The target was a DUF4019 domain-containing protein from Gammaproteobacteria.

Target sequence: MSCLELTDAEIVKIAEPMMDDIMLGVSRRDYKHHSTNFSVVLKSRLTPEVFLAACDQRETDWGLPGDRELRCLFRKHKSFTLVWVQHYTRTDEQVVAMTTIALKGGRYFVDDFLLH

Starting minibinder sequence: DEEDKRREKENKLLRGATLTIEYNAKTGKLRVKVESAEPLTPEQEEAAKRLAESKRRIFKVLAASAPDGLVWATFDFPALVPAKYTTELEVPQ

Folding the sequences together gives this model.
């Protein structure tokens, strides 16, 4: 099965619960929840130490995550990437979230994630 | 699977560093600024360049909508020791 064949709606249906887990983990500073759907590759970069340091840096200036808006989708054979505007409670800045979801062994994992 | 193993190895090589990856649509070049506790080995420099290359396609699309044609993001591999060195690398198109 190629991810190139997924519709936008199908991609969003897979991605939204994973983004919910990621961002709820940010809100609660809960790495276990944040990383629920992470691939082994992503866990090797986004460790608990990295995650908590990022939470420390963000909370003062940005506050907590709010709503998000999908802006772009990109497809490959075994993965897709969503780009979102992620709103936060203490700033009007448009934070960019980039989420790559990869099909590995018949299951979807968050294979890359970035807030900027 | 083999690509995943290589990516994991490269992430371990970069542990303790902070990478800022920038794509410039006017030049087509990627730049990587690496802040680290120790000078980079050649293997670590290559890992940083490969990570940057993996972001080129998405950054290129995002840069097309940027007023100045620049897109950047920071990738932290933090350690307990403060960074003491800055290395600047370029990855040509």
């Amino acid at each position: 099965m190629s991810c190139l064949e997924l519709t936008d709606a199908e991609i969003v249906k897979i991605a939204e619960p994973m983004m919910d887990d990621i961002m709820l983990g940010v809100s609660r500073r809960d790495y276990k929840h944040h990383s629920t759907n992470f691939s082994v590759v992503l866990k090797s970069r986004l460790t608990p130490e990295v995650f908590l340091a990022a939470c420390d840096q963000r909370e003062t200036d940005w506050g907590l995550p709010g709503d998000r808006e999908l802006r772009c989708l990109f497809r490959k054979h075994k993965s897709f990437t969503l780009v979102w505007v992620q709103h936060y409670t203490r700033t009007d800045e448009q934070v960019v979230a980039m989420t790559t979801i990869a099909l590995k062994g018949g299951r979807y994992f968050v294979d890359d994630f970035l807030l900027h | 699977d083999e690509e995943d193993k290589r990516r994991e190895k490269e992430n371990k090589l970069l542990r303790g560093a902070t990478l800022t990856i920038e794509y410039n649509a006017k030049t087509g070049k990627l730049r990587v600024k690496v802040e680290s506790a120790e000078p980079l080995t050649p293997e670590q420099e290559e890992a940083a360049k490969r990570l940057a290359e993996s972001k080129r396609r998405i950054f290129k699309v995002l840069a097309a909508s940027a007023p100045d044609g620049l897109v950047w993001a920071t990738f932290d591999f933090p350690a307990l020791v403060p960074a003491k060195y800055t290395t600047e690398l370029e990855v040509p198109q």

All structures and binding outcomes here were computational predictions, not experimental measurements.

The first mutant, R57E, replaced an arginine on binder helix 2 that lay close to the target's K76. It was a better predicted binder than the start and became the running best. The glutamate made no steady contact with the target, so the gain probably came from relieving repulsion between two positive charges.

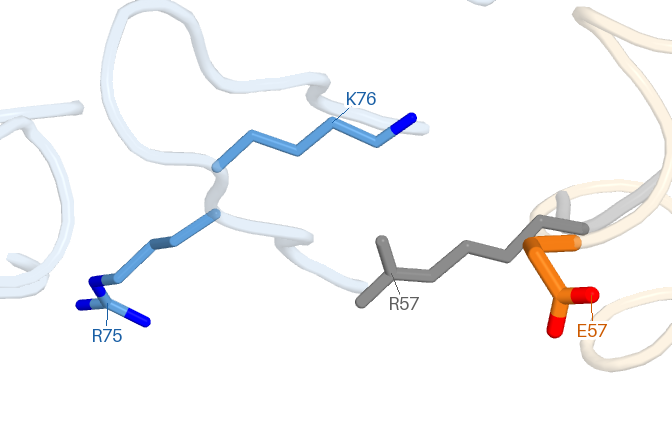
R57E is shown near target R75 and K76, with the old side chain gray, the new one orange and target residues blue. Throughout, dashed lines are the polar contacts of just the one model drawn; only those that persist from model to model count as bonds in the text.

N11L changed a helix 1 asparagine that hydrogen-bonded to the target's V41 backbone and S44 while resting against S44 and R45. Predicted binding was sharply reduced. No reliable bound arrangement emerged, plausibly because a leucine side chain could form neither hydrogen bond.

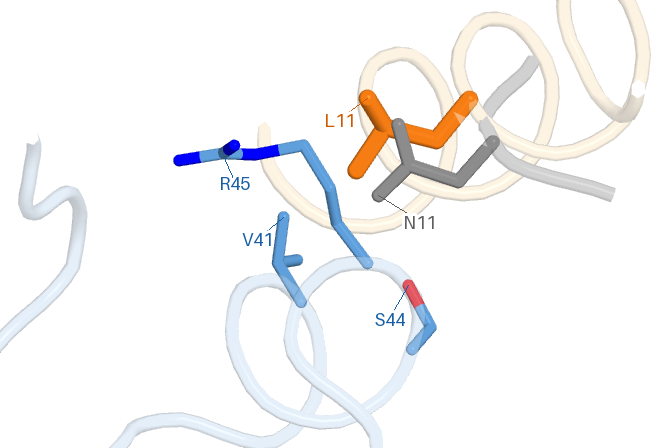
N11L is shown with target V41, S44 and R45.

One turn earlier, R7K altered an arginine that touched target V41, sat near K104, and held D111 through a salt bridge and a hydrogen bond to its backbone. The mutant was inferior by the score. Lysine kept the V41 contact and salt bridge but lost the hydrogen bond, suggesting that arginine's broad guanidinium group suited this site better than a single amine.

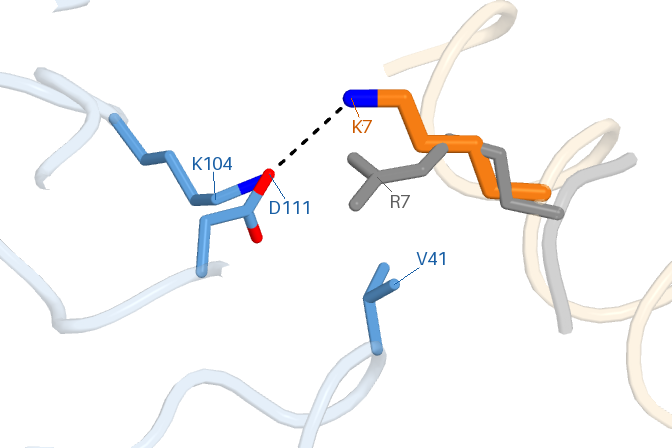
R7K is shown with target V41, K104 and D111.

On helix 2, K55H replaced a lysine that formed a salt bridge with target D112. Predicted binding was essentially unchanged, and lysine stayed. Histidine hydrogen-bonded to D112, apparently an adequate substitute. The binder's R7 also lost its bond to the target's D111 backbone, so that bond alone seemed unlikely to explain the R7K result.

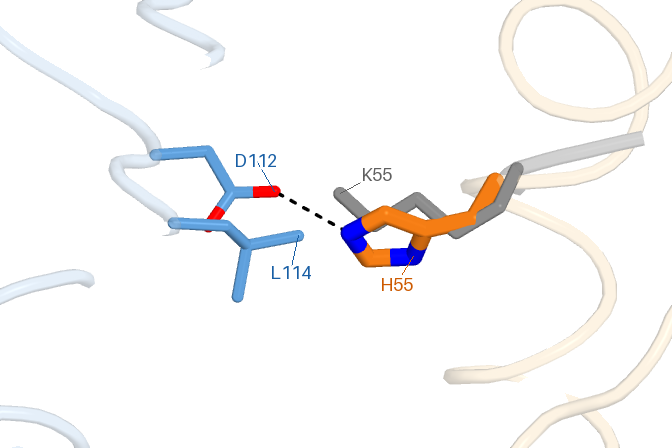
K55H is shown with target D112 and L114.

R7Y put an aromatic ring in place of the arginine that touched target V41 and paired with D111. This was predicted to be severely damaging. The complex could not be modelled with confidence; presumably a bulky, neutral ring was a poor partner for the aspartate, which even lysine had engaged.

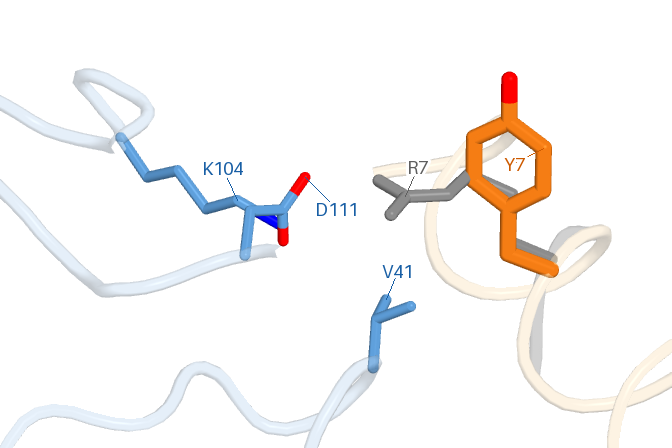
R7Y is shown with target V41, K104 and D111.

L62E introduced a charge where a helix 2 leucine leaned on target V83. The mutation was predicted to be tolerated, with no clear gain, and was not kept. Glutamate lay against target V96 and hydrogen-bonded to H116, while the binder's W72 lost its backbone hydrogen bond to that histidine. The changes may have offset each other.

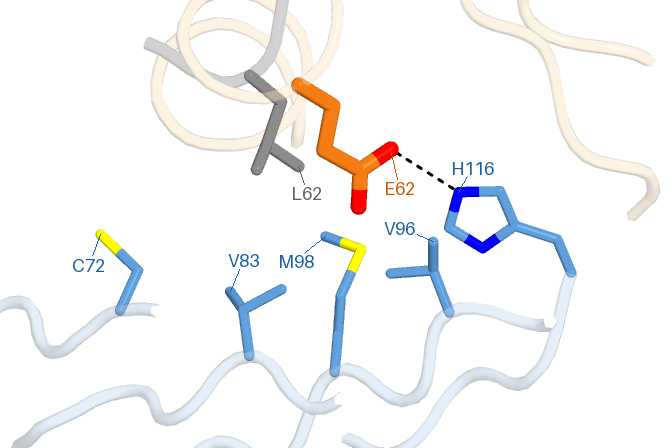
L62E is shown with target C72, V83, V96, M98 and H116.

E8D shortened a helix 1 glutamate that rested on target V41. The result was a far poorer predicted binder. Aspartate only grazed target S44, and the binder's N11 no longer packed against that serine. Since the charge was conserved, the likely cost was the loss of nonpolar surface against V41.

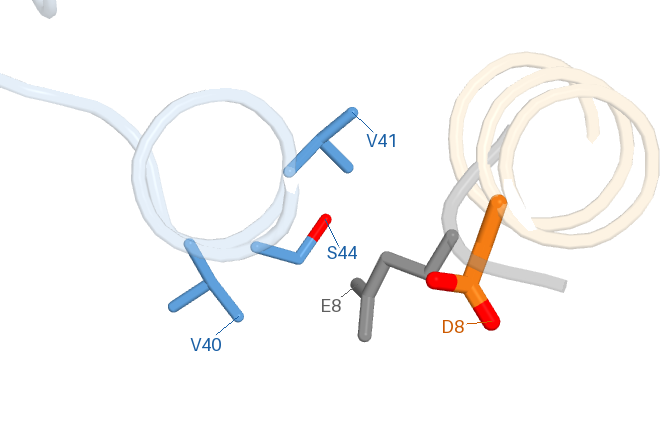
E8D is shown with target V40, V41 and S44.

Near the start of helix 1, D4H replaced an aspartate that contacted target V41 and formed a salt bridge with K104. Predicted binding was greatly reduced, and the binder's placement became uncertain. A mostly neutral histidine would have left that lysine without its negative partner.

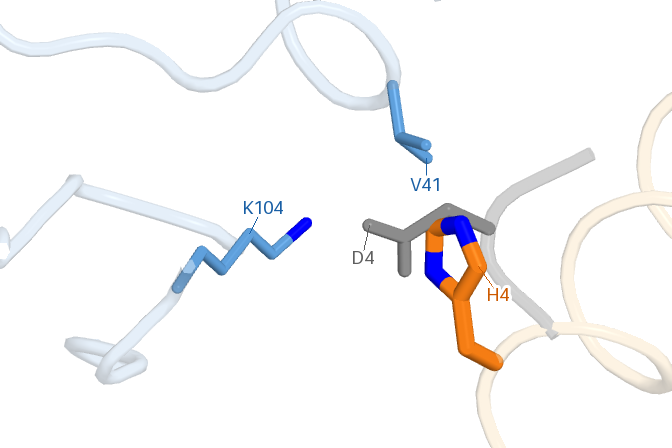
D4H is shown with target V41 and K104.

D4E lengthened the same aspartate, beside target V41 and K104, by one methylene. It was far inferior by the score and gave no dependable model of the complex. Negative charge alone was therefore insufficient; the site probably needed the carboxylate held close to the binder's backbone.

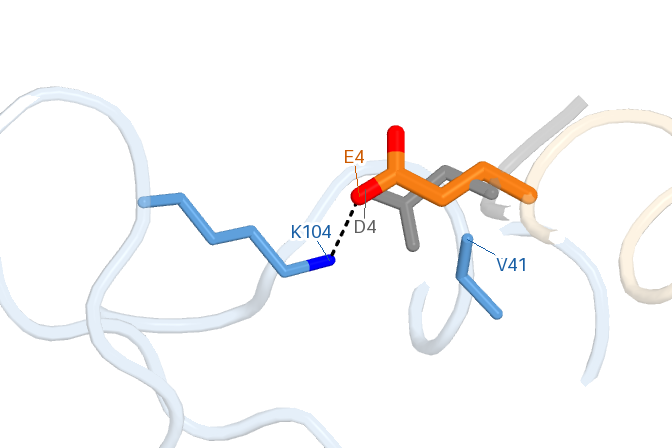
D4E is shown with target V41 and K104.

N11E exchanged the asparagine bonded to the target's V41 backbone and S44 for a longer, acidic residue. The exchange was predicted to be highly damaging, with no convincing bound position. Although target R45 was nearby, a carboxylate could not donate a hydrogen bond to a backbone carbonyl. Together with N11L, this pointed to a need for the small amide.

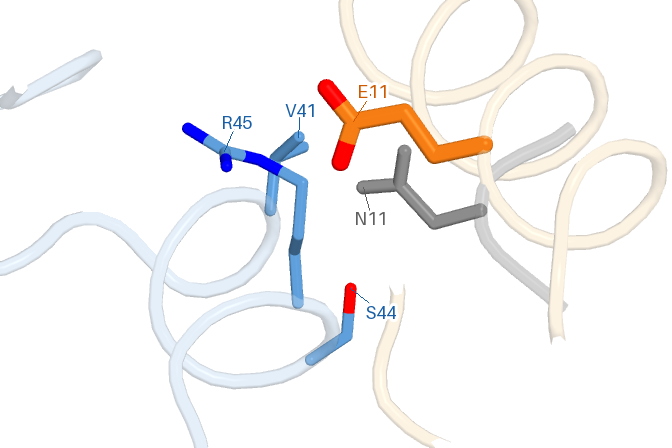
N11E is shown with target V41, S44 and R45.

In the loop after binder strand 3, P78G removed a proline that sat against target V50. Predicted binding was improved, and the mutation joined R57E in the running best. Glycine scarcely reached V50, and the binder's R7 lost its hydrogen bond to the target's D111 backbone. These contacts did not explain the gain, though a freer loop may have helped.

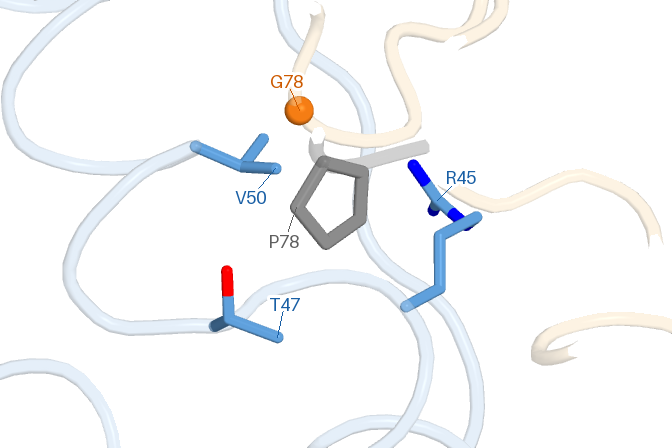
P78G is shown with target R45, T47 and V50.

The next mutant combined E8L, L51F and W72K. Beforehand, E8 touched target V41, L51 on helix 2 had no consistent partner, and W72 on strand 3 met target H116 through packing and a backbone hydrogen bond. The trio was superior by the score, and all three were carried forward.

L8 covered target V40 and V41, supplying nonpolar contact that aspartate had lacked, and F51 lay against target R45. K72 kept the backbone bond but gave up the packing. Elsewhere, binder D76 met target V50 and binder K55 came near the like-charged R45, while binder N11, I58 and A73 lost packing against target S44, T81 and H116, respectively. The new leucine and phenylalanine contacts were plausible contributors, but no mutation could be credited alone.

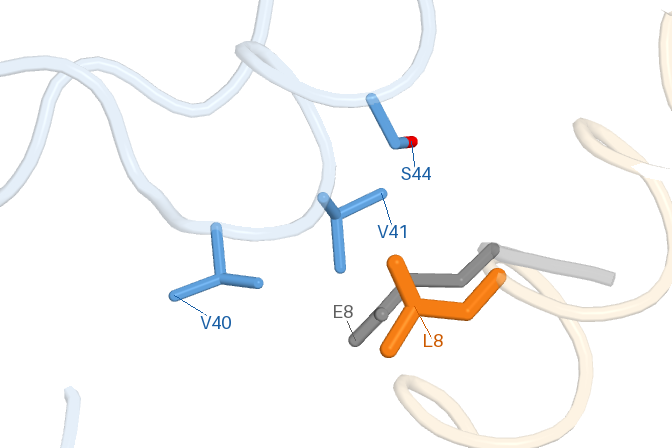
E8L is shown with target V40, V41 and S44.

D4W placed a large indole where aspartate touched target V41 and paired with K104. This mutant was a much poorer predicted binder than the running best. Tryptophan still contacted V41, but the salt bridge was gone, consistent with D4H and D4E in suggesting that a precisely placed charge mattered here.

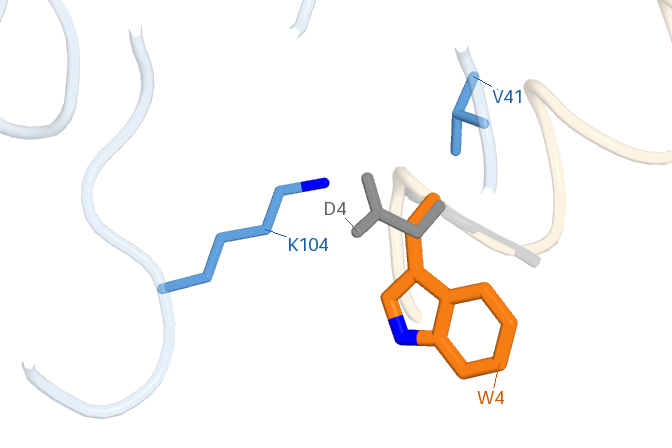
D4W is shown with target V41 and K104.

On strand 3, D76T changed the aspartate lying against target V50. It was predicted to be advantageous and entered the running best. Threonine kept that contact, while binder G78 gained a backbone-to-backbone hydrogen bond with target R45 and a backbone bond to T47. Binder N11 also packed against R45. A neutral, β-branched residue probably suited both the strand and the neighbouring valine, and may have helped seat the loop.

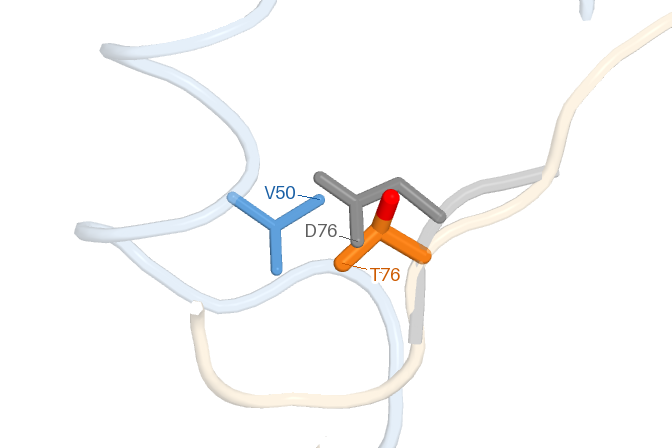
D76T is shown with target V50.

K55Y replaced the lysine that paired with target D112 but also lay near the positive R45. Predicted binding stayed about level, so the running best stood. Tyrosine hydrogen-bonded to D112 and packed against it and target M98. Binder I58 and A73 gained contacts with target T81 and L114, but binder V61 and L62 lost theirs with M98, and L62 also left target V96. The packing seemed to have been redistributed without net benefit.

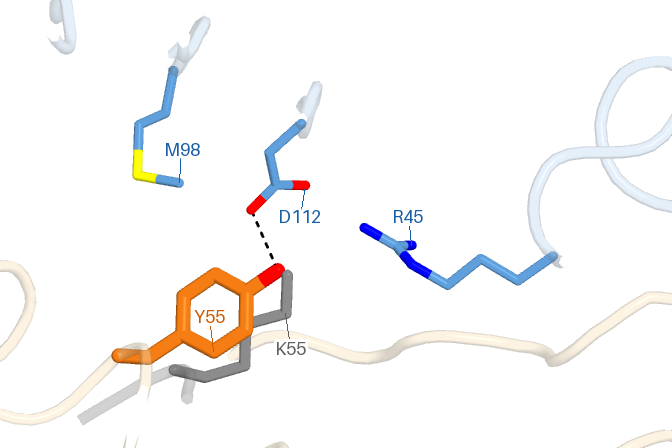
K55Y is shown with target R45, M98 and D112.

K55E, L62M and K72Q came together. K55 had paired with target D112 near R45, L62 had nestled against target V96, M98 and H116, and K72 had made a backbone hydrogen bond to H116. The combination was predicted to be tolerated, with no clear advantage, and was not retained. E55 faced the like-charged D112, M62 contacted target M98, L114 and H116, and Q72 preserved the backbone bond. The salt bridge again looked dispensable, although compensation among the mutations could not be excluded.

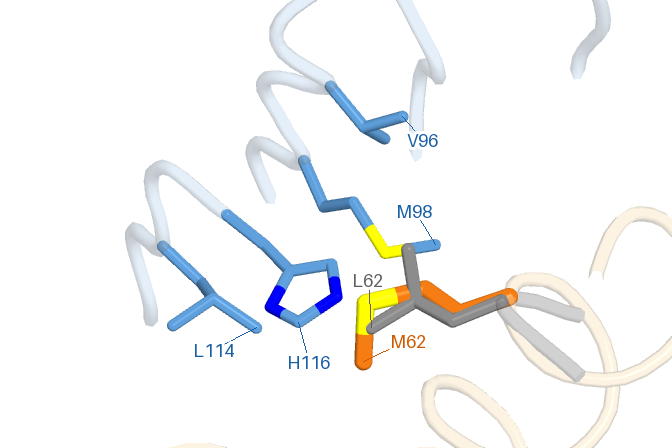
L62M is shown with target V96, M98, L114 and H116.

The best design overall carried E8L, L51F, R57E, W72K, D76T and P78G, and was a far better predicted binder than the start.

Final sequence: DEEDKRRLKENKLLRGATLTIEYNAKTGKLRVKVESAEPLTPEQEEAAKRFAESKREIFKVLAASAPDGLVKATFTFGALVPAKYTTELEVPQ

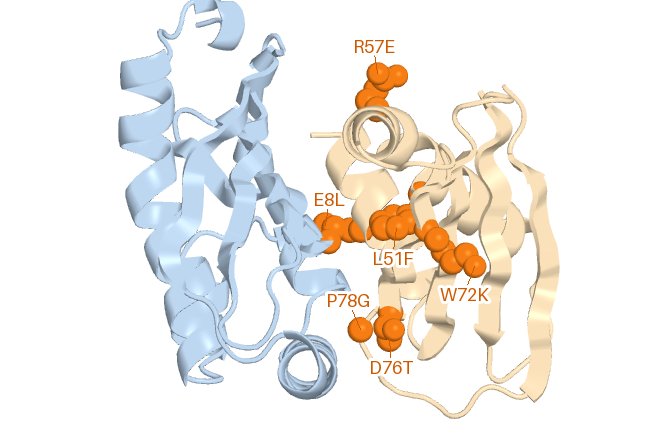
The whole final complex is shown with the target pale blue, the binder pale orange and side chains that differ from the start as orange spheres.

The predictions were most demanding along binder helix 1. They favored aspartate at position 4 against target K104, arginine at 7 against D111, and asparagine at 11 against the V41 backbone and S44. Position 8 appeared to need nonpolar surface against target V41, as leucine supplied. Even the conservative D4E, R7K and E8D were changes to avoid, as were rings at 4 or 7 and leucine or glutamate at 11.

Elsewhere, the predictions favored glutamate over arginine at binder position 57 near target K76, threonine at 76 against V50, and glycine at 78, with its backbone bonded to R45 and T47. The best model also set binder F51 and F77 against target R45, and I58, V61, L62 and F75 across the target's hydrophobic F74, V96, M98 and L114, though most of these contacts were not tested individually. Binder positions 55, 62 and 72 accepted varied side chains and looked like the places with the most freedom.